# Fitting a Helical Binder to a VapC Ribonuclease

The target was ribonuclease VapC from Hyphomicrobiales, a member of a family best known as the toxin half of bacterial toxin–antitoxin pairs. The binder was a 92-residue helical minibinder. Every structure and every outcome described here was computed; nothing was measured in a laboratory.

Target sequence: MTVPRVYLDTNVFITAMEQTGARSDHAWWVLSSLEAGEFAGVTSELTLSEVLVKPLERGADAVVEAYQGMIAPSVGFDVLPVDRAVLVAAARLRAGRASLKLPDAIHVATAQLGGCGFFVSADERIAVPTGMARLPLSPFTVDDIVNPK

Starting binder sequence: MIEFSLKELLIIISMAEYLQKNMSGDIKDELLKSKVDRLAENGEFYKKNPEKLEESKFTKIAAFVVFDEVSDEVGDKLPDEFQDFIEEIKSR

This is the structural model for those sequences.
């Protein structure tokens, strides 16, 4: 029996690491569940580029290095390239939905080609393909992954 | 990236616990205060389950960020033992 493959949008990591409050706690529960082996986590090399912006703006070189380690492959956690297939898939998604911005389309395309059944994001407006479930950062996110209806 | 041993990670957790209990008013950055609080609140769990700390990439990164930012913001106000720890780590 295989564990679910779950795509983690950039804002999951930023919310966990750089925000406060209940949504940050929920983001941390998602990350903790990933490390506990409750699901297989997937993200994109694009996520690396997005998480580095703020520490680079602050000149926080040590944090920049730490975040590079955060968005690196590890047991149960894949970081997938932004390759030609992803870019073509992202273009197809945008052709079908004009409001979908390119970074979001790359994330969704990466999740799709990466075989993800779930897309976890703080942004509830992101449209995902048929067969994929978009989940918010909430107290129920991990339960919805582990005990799908 | 600086790699902390398990012993060093537990010292960082103790530092976070000390800050939360004794110096919450000295941390002016609200985000840093939240990071310190989160690490401190998990302190008893990690002391009883040190293998969980050693196995958690995300918690280690959070501990490193707390160490780095605490050192910069209030490091000179910490007790001597924590100041000595900070200087030892930074000398490597």
């Amino acid at each position: 029996m295989t564990v679910p493959r779950v795509y983690l949008d950039t804002n999951v990591f930023i919310t966990a690491m750089e925000q406060t409050g209940a949504r940050s706690d929920h983001a941390w529960w998602v990350l903790s569940s990933l490390e506990a082996g409750e699901f297989a986590g997937v993200t994109s090399e694009l996520t690396l580029s997005e998480v580095l912006v703020k520490p680079l703006e602050r000149g926080a070189d040590a944090v920049v290095e730490a975040y590079q380690g955060m968005i690196a492959p590890s047991v149960g956690f894949d970081v997938l390239p932004v390759d030609r297939a992803v870019l073509v898939a992202a273009a197809r998604l945008r052709a079908g939905r004009a409001s979908l911005k390119l970074p979001d389309a790359i994330h969704v395309a990466t999740a799709q080609l990466g075989g993800c059944g779930f897309f976890v994001s703080a942004d509830e407006r992101i449209a995902v393909p048929t067969g994929m479930a978009r989940l918010p950062l909430s107290p129920f996110t991990v339960d919805d992954i582990v005990n799908p209806k | 990236m600086i790699e902390f041993s398990l012993k060093e990670l537990l010292i960082i957790i103790s530092m976070a616990e000390y800050l939360q209990k004794n110096m919450s008013g000295d941390i002016k950055d609200e985000l840093l205060k939240s990071k310190v609080d989160r690490l401190a609140e998990n302190g008893e769990f990690y002391k009883k389950n040190p293998e969980k700390l050693e196995e958690s990439k995300f918690t280690k990164i959070a501990a490193f960020v707390v160490f780095d930012e605490v050192s910069d913001e209030v490091g000179d106000k910490l007790p001597d033992e924590f100041q000595d720890f900070i200087e030892e780590i930074k000398s490597r």

The site lay mostly on target helices. Its apolar part included the target's Phe13, Met17, Trp28, Leu31 and Met70, and around it sat charged residues such as Glu18, Asp25, Glu35, Arg58 and Glu65. The binder met this surface with helix 2, helix 4 and its N-terminal loop. In the starting model, binder Phe58 lay against the apolar part, Arg38 paired with target Asp25, and Ser56 and Lys57 bonded near the target's Glu35.

Each candidate below carried one or more edits to the baseline, meaning the best design so far.

## Helix 4: positions 58 and 64

The first candidate carried F58Y and F64I. Once both were made, the interaction with the target was predicted to be strengthened, and both entered the baseline. Tyr58 kept the contacts of Phe58 with target Phe13, Trp28, Leu31, Leu34, Glu35 and Met70 and added Met17, though the backbone hydrogen bond to Glu35 was no longer seen. Ile64 still touched Ala62 and Ala66. With so little changed, the contacts do not explain the result, and the two edits were not separated.

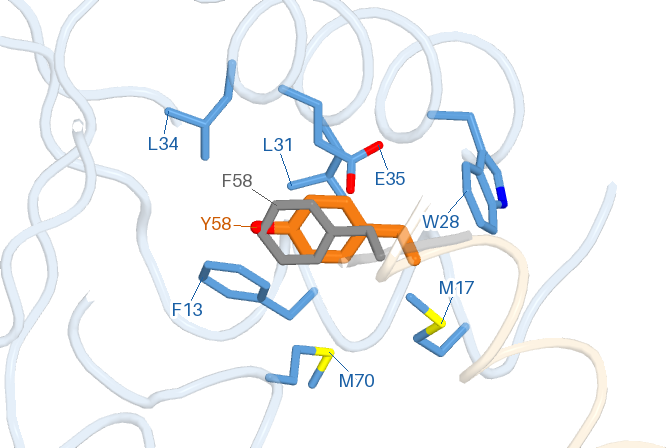
Close-up of F58Y, with the old side chain gray, the new one orange and target residues including Phe13, Trp28 and Met70 blue. Here and below, any dashes link polar atoms that lie close in one sampled model; some don't hold up in repeat predictions, and the text doesn't count them.

## Helix 2, position 35, and its neighbors

The next candidate paired K35Y with E55Q. It was dropped, as the model expected it to bind far worse. Lys35 had made only slight contact with the target, whereas Tyr35 lay against Met17 and Trp28 and its side chain bonded to the backbone of Met17. Residue 55 stayed marginal. Binder Ile2 lost its contacts with Ala62 and Glu65, but that alone hardly accounts for so large a drop.

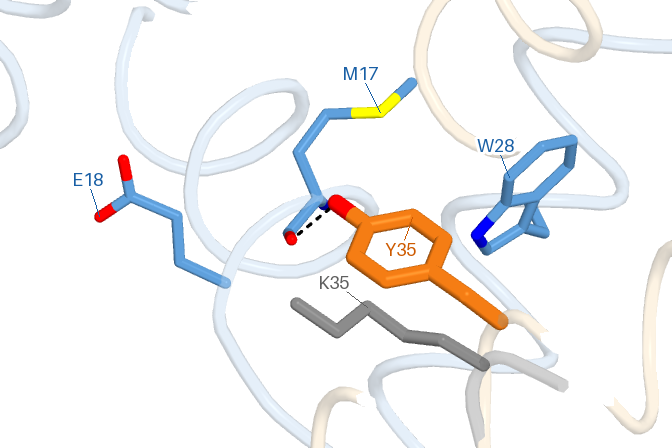
Close-up of K35Y with target residues Met17, Glu18 and Trp28.

K35R came together with A62G. Versus the baseline, this candidate was probably the weaker binder, by prediction, and was set aside. Arg35 gained a salt bridge with target Glu18 and a hydrogen bond to the backbone of Met17. At 62, Ala had rested on Trp28, while Gly only grazed Met17. Glycine has no side chain to offer, which may have outweighed the new salt bridge.

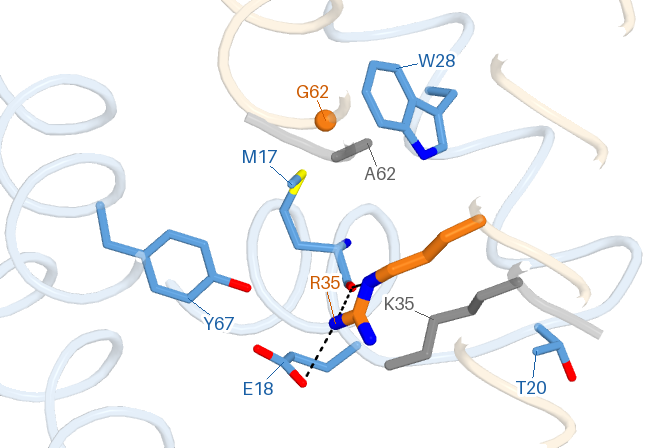
Close-up of K35R and A62G with target residues including Met17, Glu18 and Trp28.

K35Y and E55Q returned with I64F. The predicted consequence for complex formation was a large loss, so the baseline stood. Yet Tyr35 now touched Met17 and hydrogen-bonded to target Tyr67, Phe64 covered the same two alanines as Ile64, and binder Asp29 formed a salt bridge with Arg58. The contacts looked sound and do not explain the outcome.

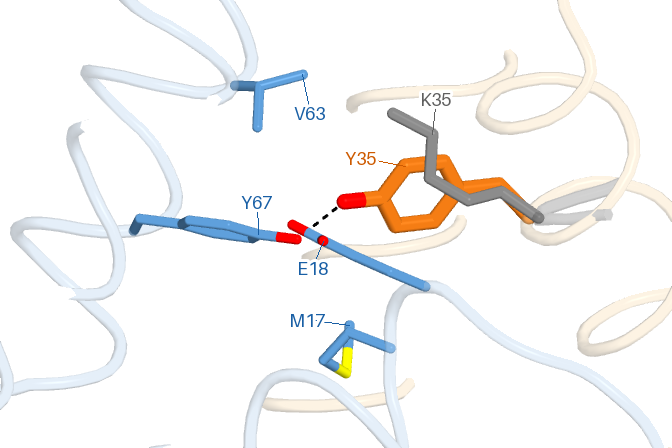
Close-up of K35Y with target residues Met17, Glu18, Val63 and Tyr67.

K35Y and E55Q appeared once more, this time with A62L. Once these were made, the interaction was predicted to be strengthened, and all three edits were carried forward. Tyr35 packed on Met17 and Glu18 and bonded to Tyr67, and Leu62 reached Met17. The same first two edits had fared far worse without A62L, so the leucine appears to have made the difference in their company, perhaps because its larger apolar side chain suited Met17.

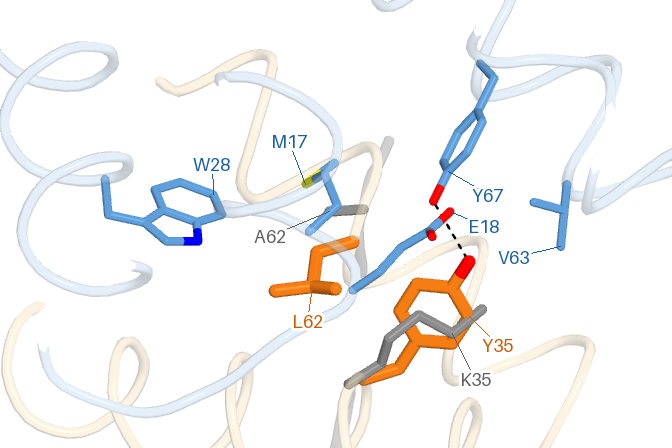
Close-up of K35Y and A62L with target residues including Met17, Glu18 and Tyr67.

## The polar edge of helix 2

This candidate combined S34H, R38H and I61N. It was dropped, with far worse binding predicted. Ser34 had bonded to the backbone of Glu18; His34 turned to Thr20 and Ser24. Arg38 had held a salt bridge with target Asp25, and His38 kept only a hydrogen bond there. Asn61 lost Met17, and the whole pose shifted. Histidine is mostly uncharged at neutral pH, so it was probably a poorer partner for Asp25, though three edits were in play.

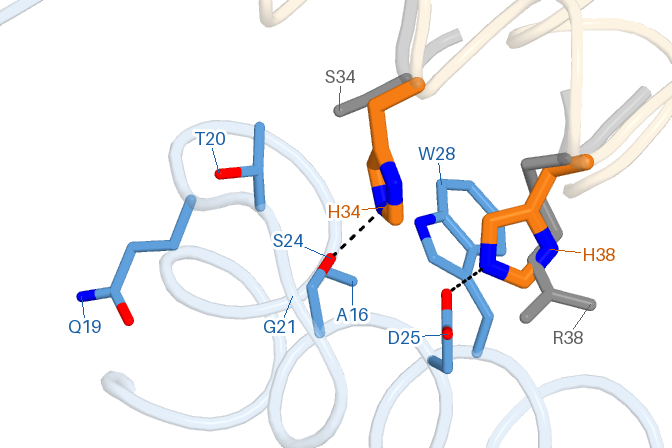
Close-up of S34H and R38H with target residues including Thr20, Ser24 and Asp25.

## Position 58 again, and the surface around it

E41W was joined by Y58N. Versus the baseline, this candidate was probably much the weaker binder, according to the model, and neither edit was kept. Glu41 had sat near the like-charged Asp25, but Trp41 found no lasting contact. Asn58 kept the backbone bond to Glu35 while losing Phe13, Trp28, Leu31, Leu34 and Met70, and the pose moved. A small polar side chain was likely a poor cover for that apolar surface.

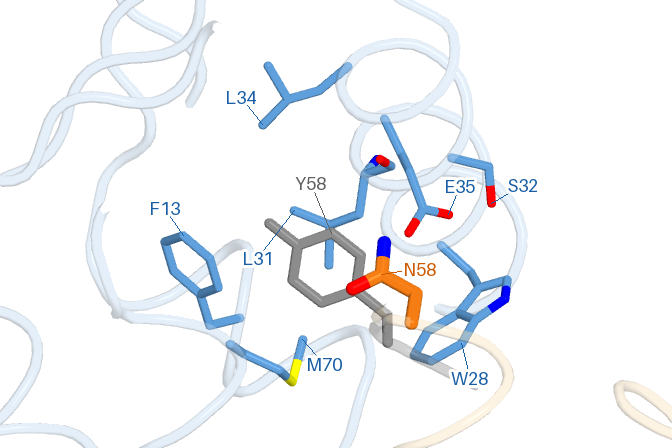
Close-up of Y58N with target residues including Phe13, Trp28, Glu35 and Met70.

T59V and L62A were made together. For complex formation, the predicted consequence was a large loss, and the baseline was unchanged. Val59 gained a contact with target Trp28, but Ala62 scarcely reached Met17, where Leu62 had packed. The shorter side chain probably left that spot underfilled, in keeping with the earlier failure of K35Y and E55Q when residue 62 was alanine.

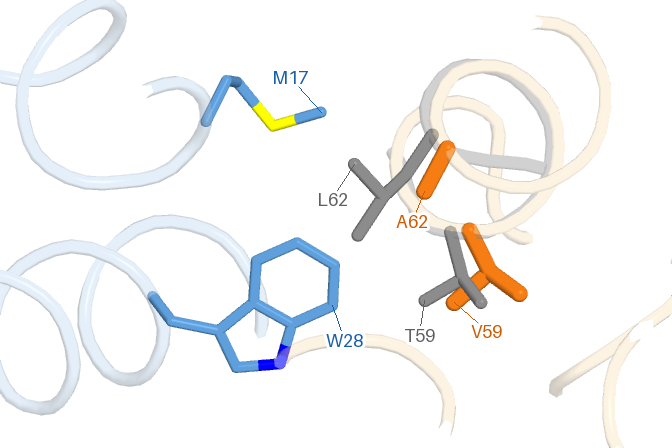
Close-up of T59V and L62A with target residues Met17 and Trp28.

The following candidate held S56R and D68Y. Once they were made, the interaction was predicted to be badly undermined, and both were discarded. Ser56 had hydrogen-bonded to target Glu35; Arg56 merely lay against it, with no salt bridge seen. Tyr68 touched Ala62 just as Asp68 had. The Asp29–Arg58 salt bridge also disappeared. The lost polar contacts may have mattered, but the edits were not separated.

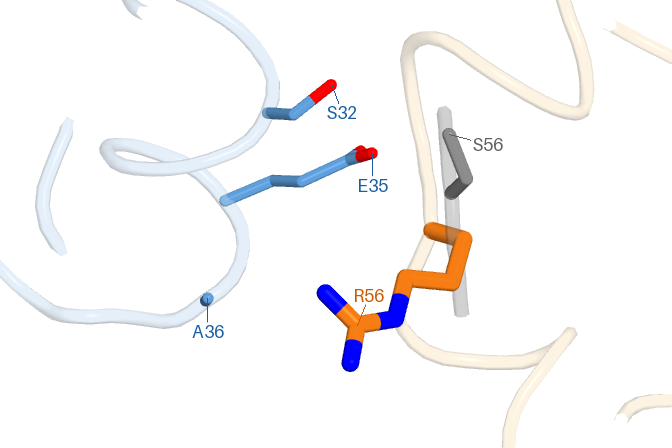
Close-up of S56R with target residues Ser32, Glu35 and Ala36.

Y58F and I64F restored the starting residues at both positions. This candidate was a keeper, predicted to bind better, and both edits joined the baseline. Phe58 gave up Leu34 but held Phe13, Trp28, Leu31 and Met70, along with the backbone bond to Glu35. Phe64 packed on Ala62 and Ala66, where Ile64 had just brushed Ala66. The larger phenylalanine perhaps covered more here, but the opposite pair had been favored before Tyr35 and Leu62 were present, so the preference seems to depend on context.

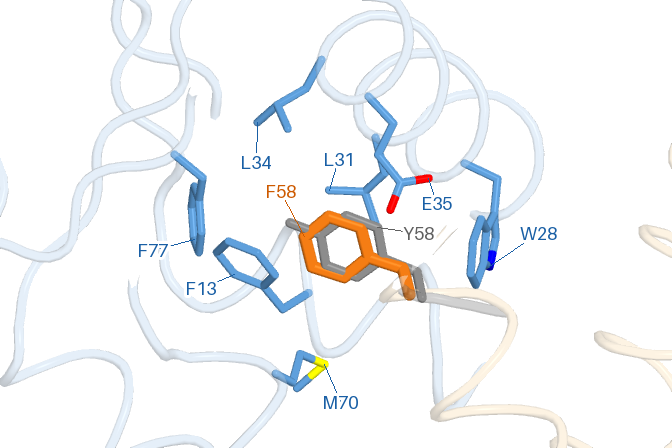
Close-up of Y58F with target residues including Phe13, Trp28, Leu34 and Met70.

## Asn42 and the aromatic contact

N42L, F58Y and F64A arrived together. Versus the baseline, the candidate was probably a far weaker binder, by prediction, and was rejected. Asn42 had packed on target Trp28, but Leu42 did not stay in contact. Tyr58 lost Phe13 and Trp28, and Ala64 touched nothing steadily, likely being too small. The pose shifted, and no single edit can be blamed.

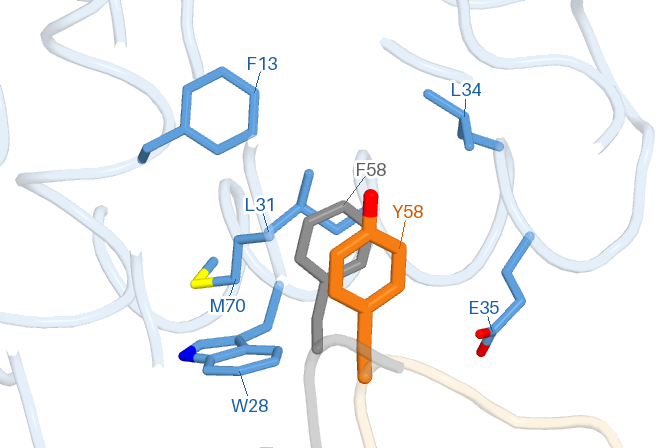
Close-up of F58Y, made alongside N42L and F64A, with target residues including Phe13, Trp28 and Leu34.

N42Q was then paired with F58Y. The predicted consequence for complex formation was again a large loss, and the baseline held. Gln42 also lost Trp28, Tyr58 lost only Phe13, and the pose shifted, breaking the Asp29–Arg58 salt bridge. Glutamine is polar like asparagine, so polarity alone does not explain the change.

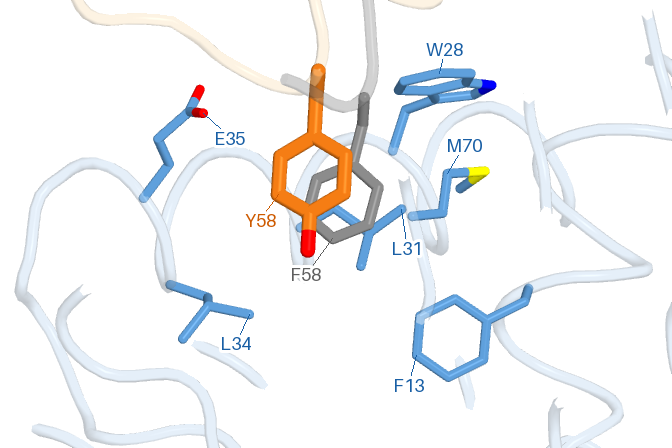
Close-up of F58Y, made alongside N42Q, with target residues including Phe13, Trp28 and Glu35.

## Leu31 and the charged patch

Here the edits were L31E, S56F and F64M. Once they were made, the interaction was predicted to be severely undermined, and none was retained. Leu31 had packed on target Glu18, Lys54 and Arg58. Glu31 formed salt bridges with the latter two but sat close to Glu18, whose like charge may have offset them. Phe56 lost the hydrogen bond to Glu35, and Met64 no longer touched Ala62.

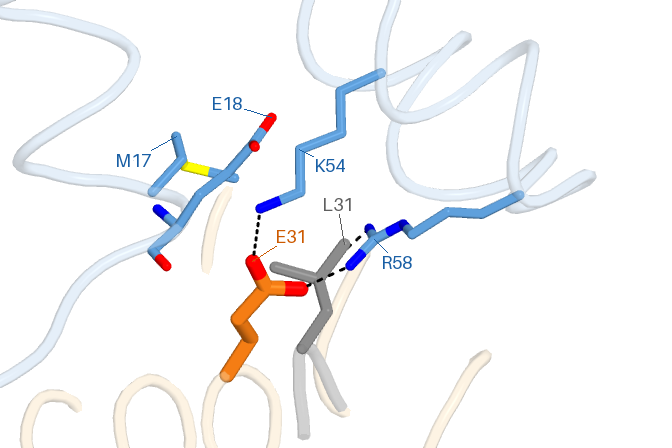
Close-up of L31E with target residues Met17, Glu18, Lys54 and Arg58.

F58Y came with L62N. The candidate was dropped, with far worse binding predicted. Tyr58 again lost Phe13 but kept its other contacts. Leu62 had packed on Met17 and Trp28, and Asn62 held neither. Polar asparagine was probably a poor match for those two apolar side chains.

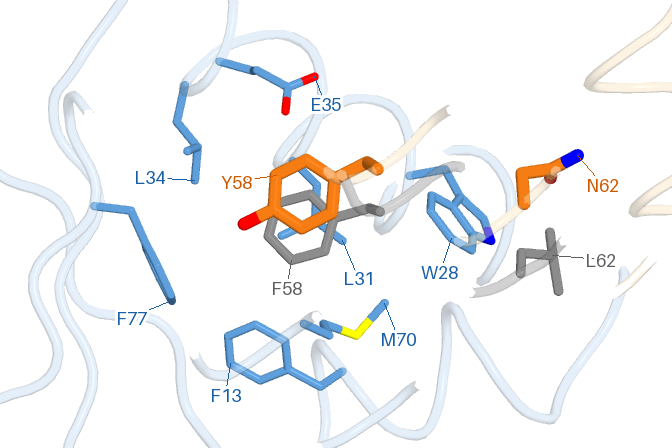
Close-up of F58Y and L62N with target residues including Phe13, Trp28 and Met70.

L31E was tried again, now with F58E. Versus the baseline, this was probably a much weaker binder, the model indicated, and it was not adopted. Glu31 made no salt bridges this time. Glu58 lost Phe13, Met70 and the backbone bond to Glu35, and its charge sat near that same glutamate, where repulsion was likely.

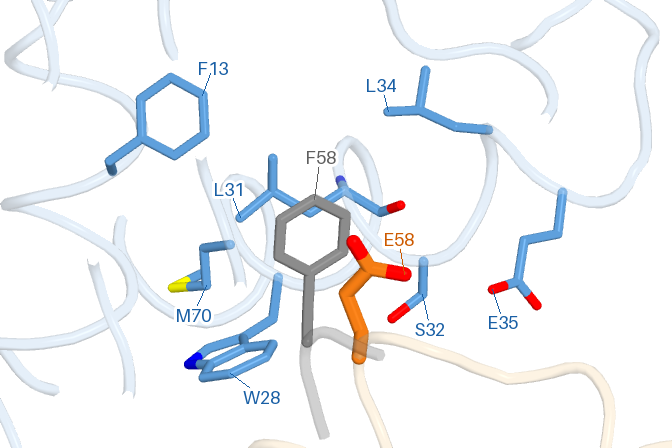
Close-up of F58E with target residues including Phe13, Trp28, Ser32 and Glu35.

## The N-terminal loop and Asp29

M1Y was combined with D29L. The predicted consequence for complex formation was a large loss, and the baseline stayed put. Tyr1 kept its backbone bond to Glu65 but lost Ala66. Leu29, being uncharged, could not replace the salt bridge with target Arg58. The pose shifted too, so the two effects cannot be told apart.

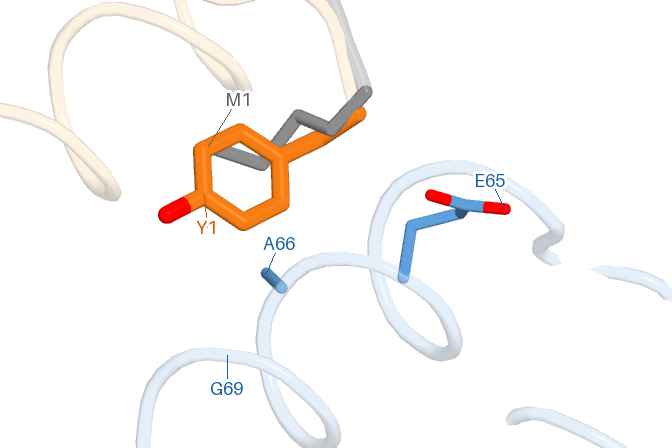
Close-up of M1Y with target residues Glu65, Ala66 and Gly69.

## Helix 2 as a unit

The candidate here had S34Q, Y35I and N42W. Once these were made, the interaction was predicted to be strongly undermined, and the baseline remained. Gln34 bonded to the backbone of Gln19 instead of Glu18, and Trp42 still packed on Trp28. Ile35 only grazed Met17 and, lacking a hydroxyl, could not keep the hydrogen bond to Tyr67, which may have contributed.

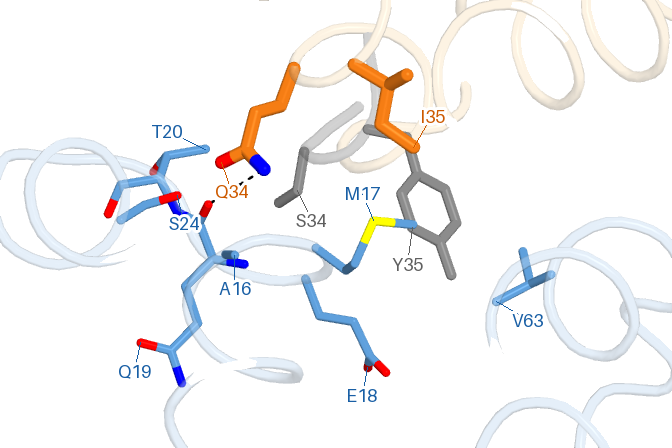
Close-up of S34Q and Y35I with target residues including Met17, Glu18, Gln19 and Thr20.

## The best design and what this target wants

The overall best was the baseline set by Y58F and I64F. It differed from the start only by K35Y, E55Q and A62L, and it was predicted to bind far better.

Best binder sequence: MIEFSLKELLIIISMAEYLQKNMSGDIKDELLKSYVDRLAENGEFYKKNPEKLEQSKFTKILAFVVFDEVSDEVGDKLPDEFQDFIEEIKSR

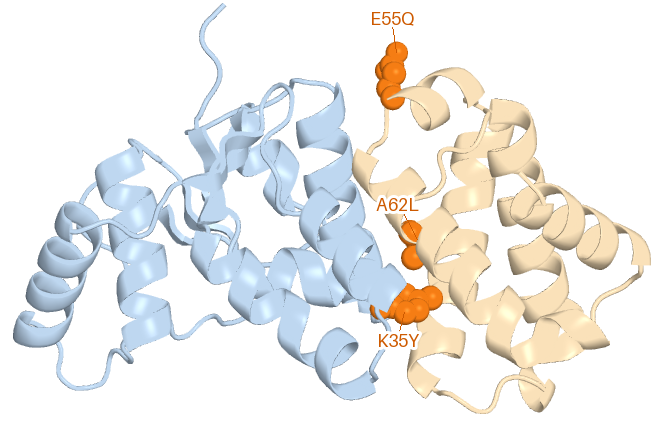
The whole final complex, with the target pale blue, the binder pale orange and the side chains that differ from the start shown as orange spheres.

The predictions favored an apolar core on helix 4. Position 58 called for a broad aromatic side chain: Phe was preferred in the final context and Tyr in the original one, while Asn and Glu appeared only in failed combinations. Position 62 favored Leu alongside Tyr35; Ala, Gly and Asn fared poorly in their combinations. Position 64 accepted Phe or Ile depending on its surroundings, whereas the sets containing Ala or Met failed.

On helix 2, Tyr35 was favored for its contacts with Met17, Glu18 and Tyr67, but only with Leu62 present. The predictions also supported keeping Leu31, Ser34, Arg38 and Asn42, plus Asp29 and Ser56 in the loops, since every set that altered them did worse. Those edits always came in company, so the evidence for each position is suggestive rather than firm.

What to avoid, on this evidence, was negative charge near the target's Glu18 and Glu35, small or polar side chains against Met17 and Trp28, and the loss of charged partners for Asp25 and Arg58. New contacts alone were no guarantee: several candidates gained them and were still predicted to bind far worse.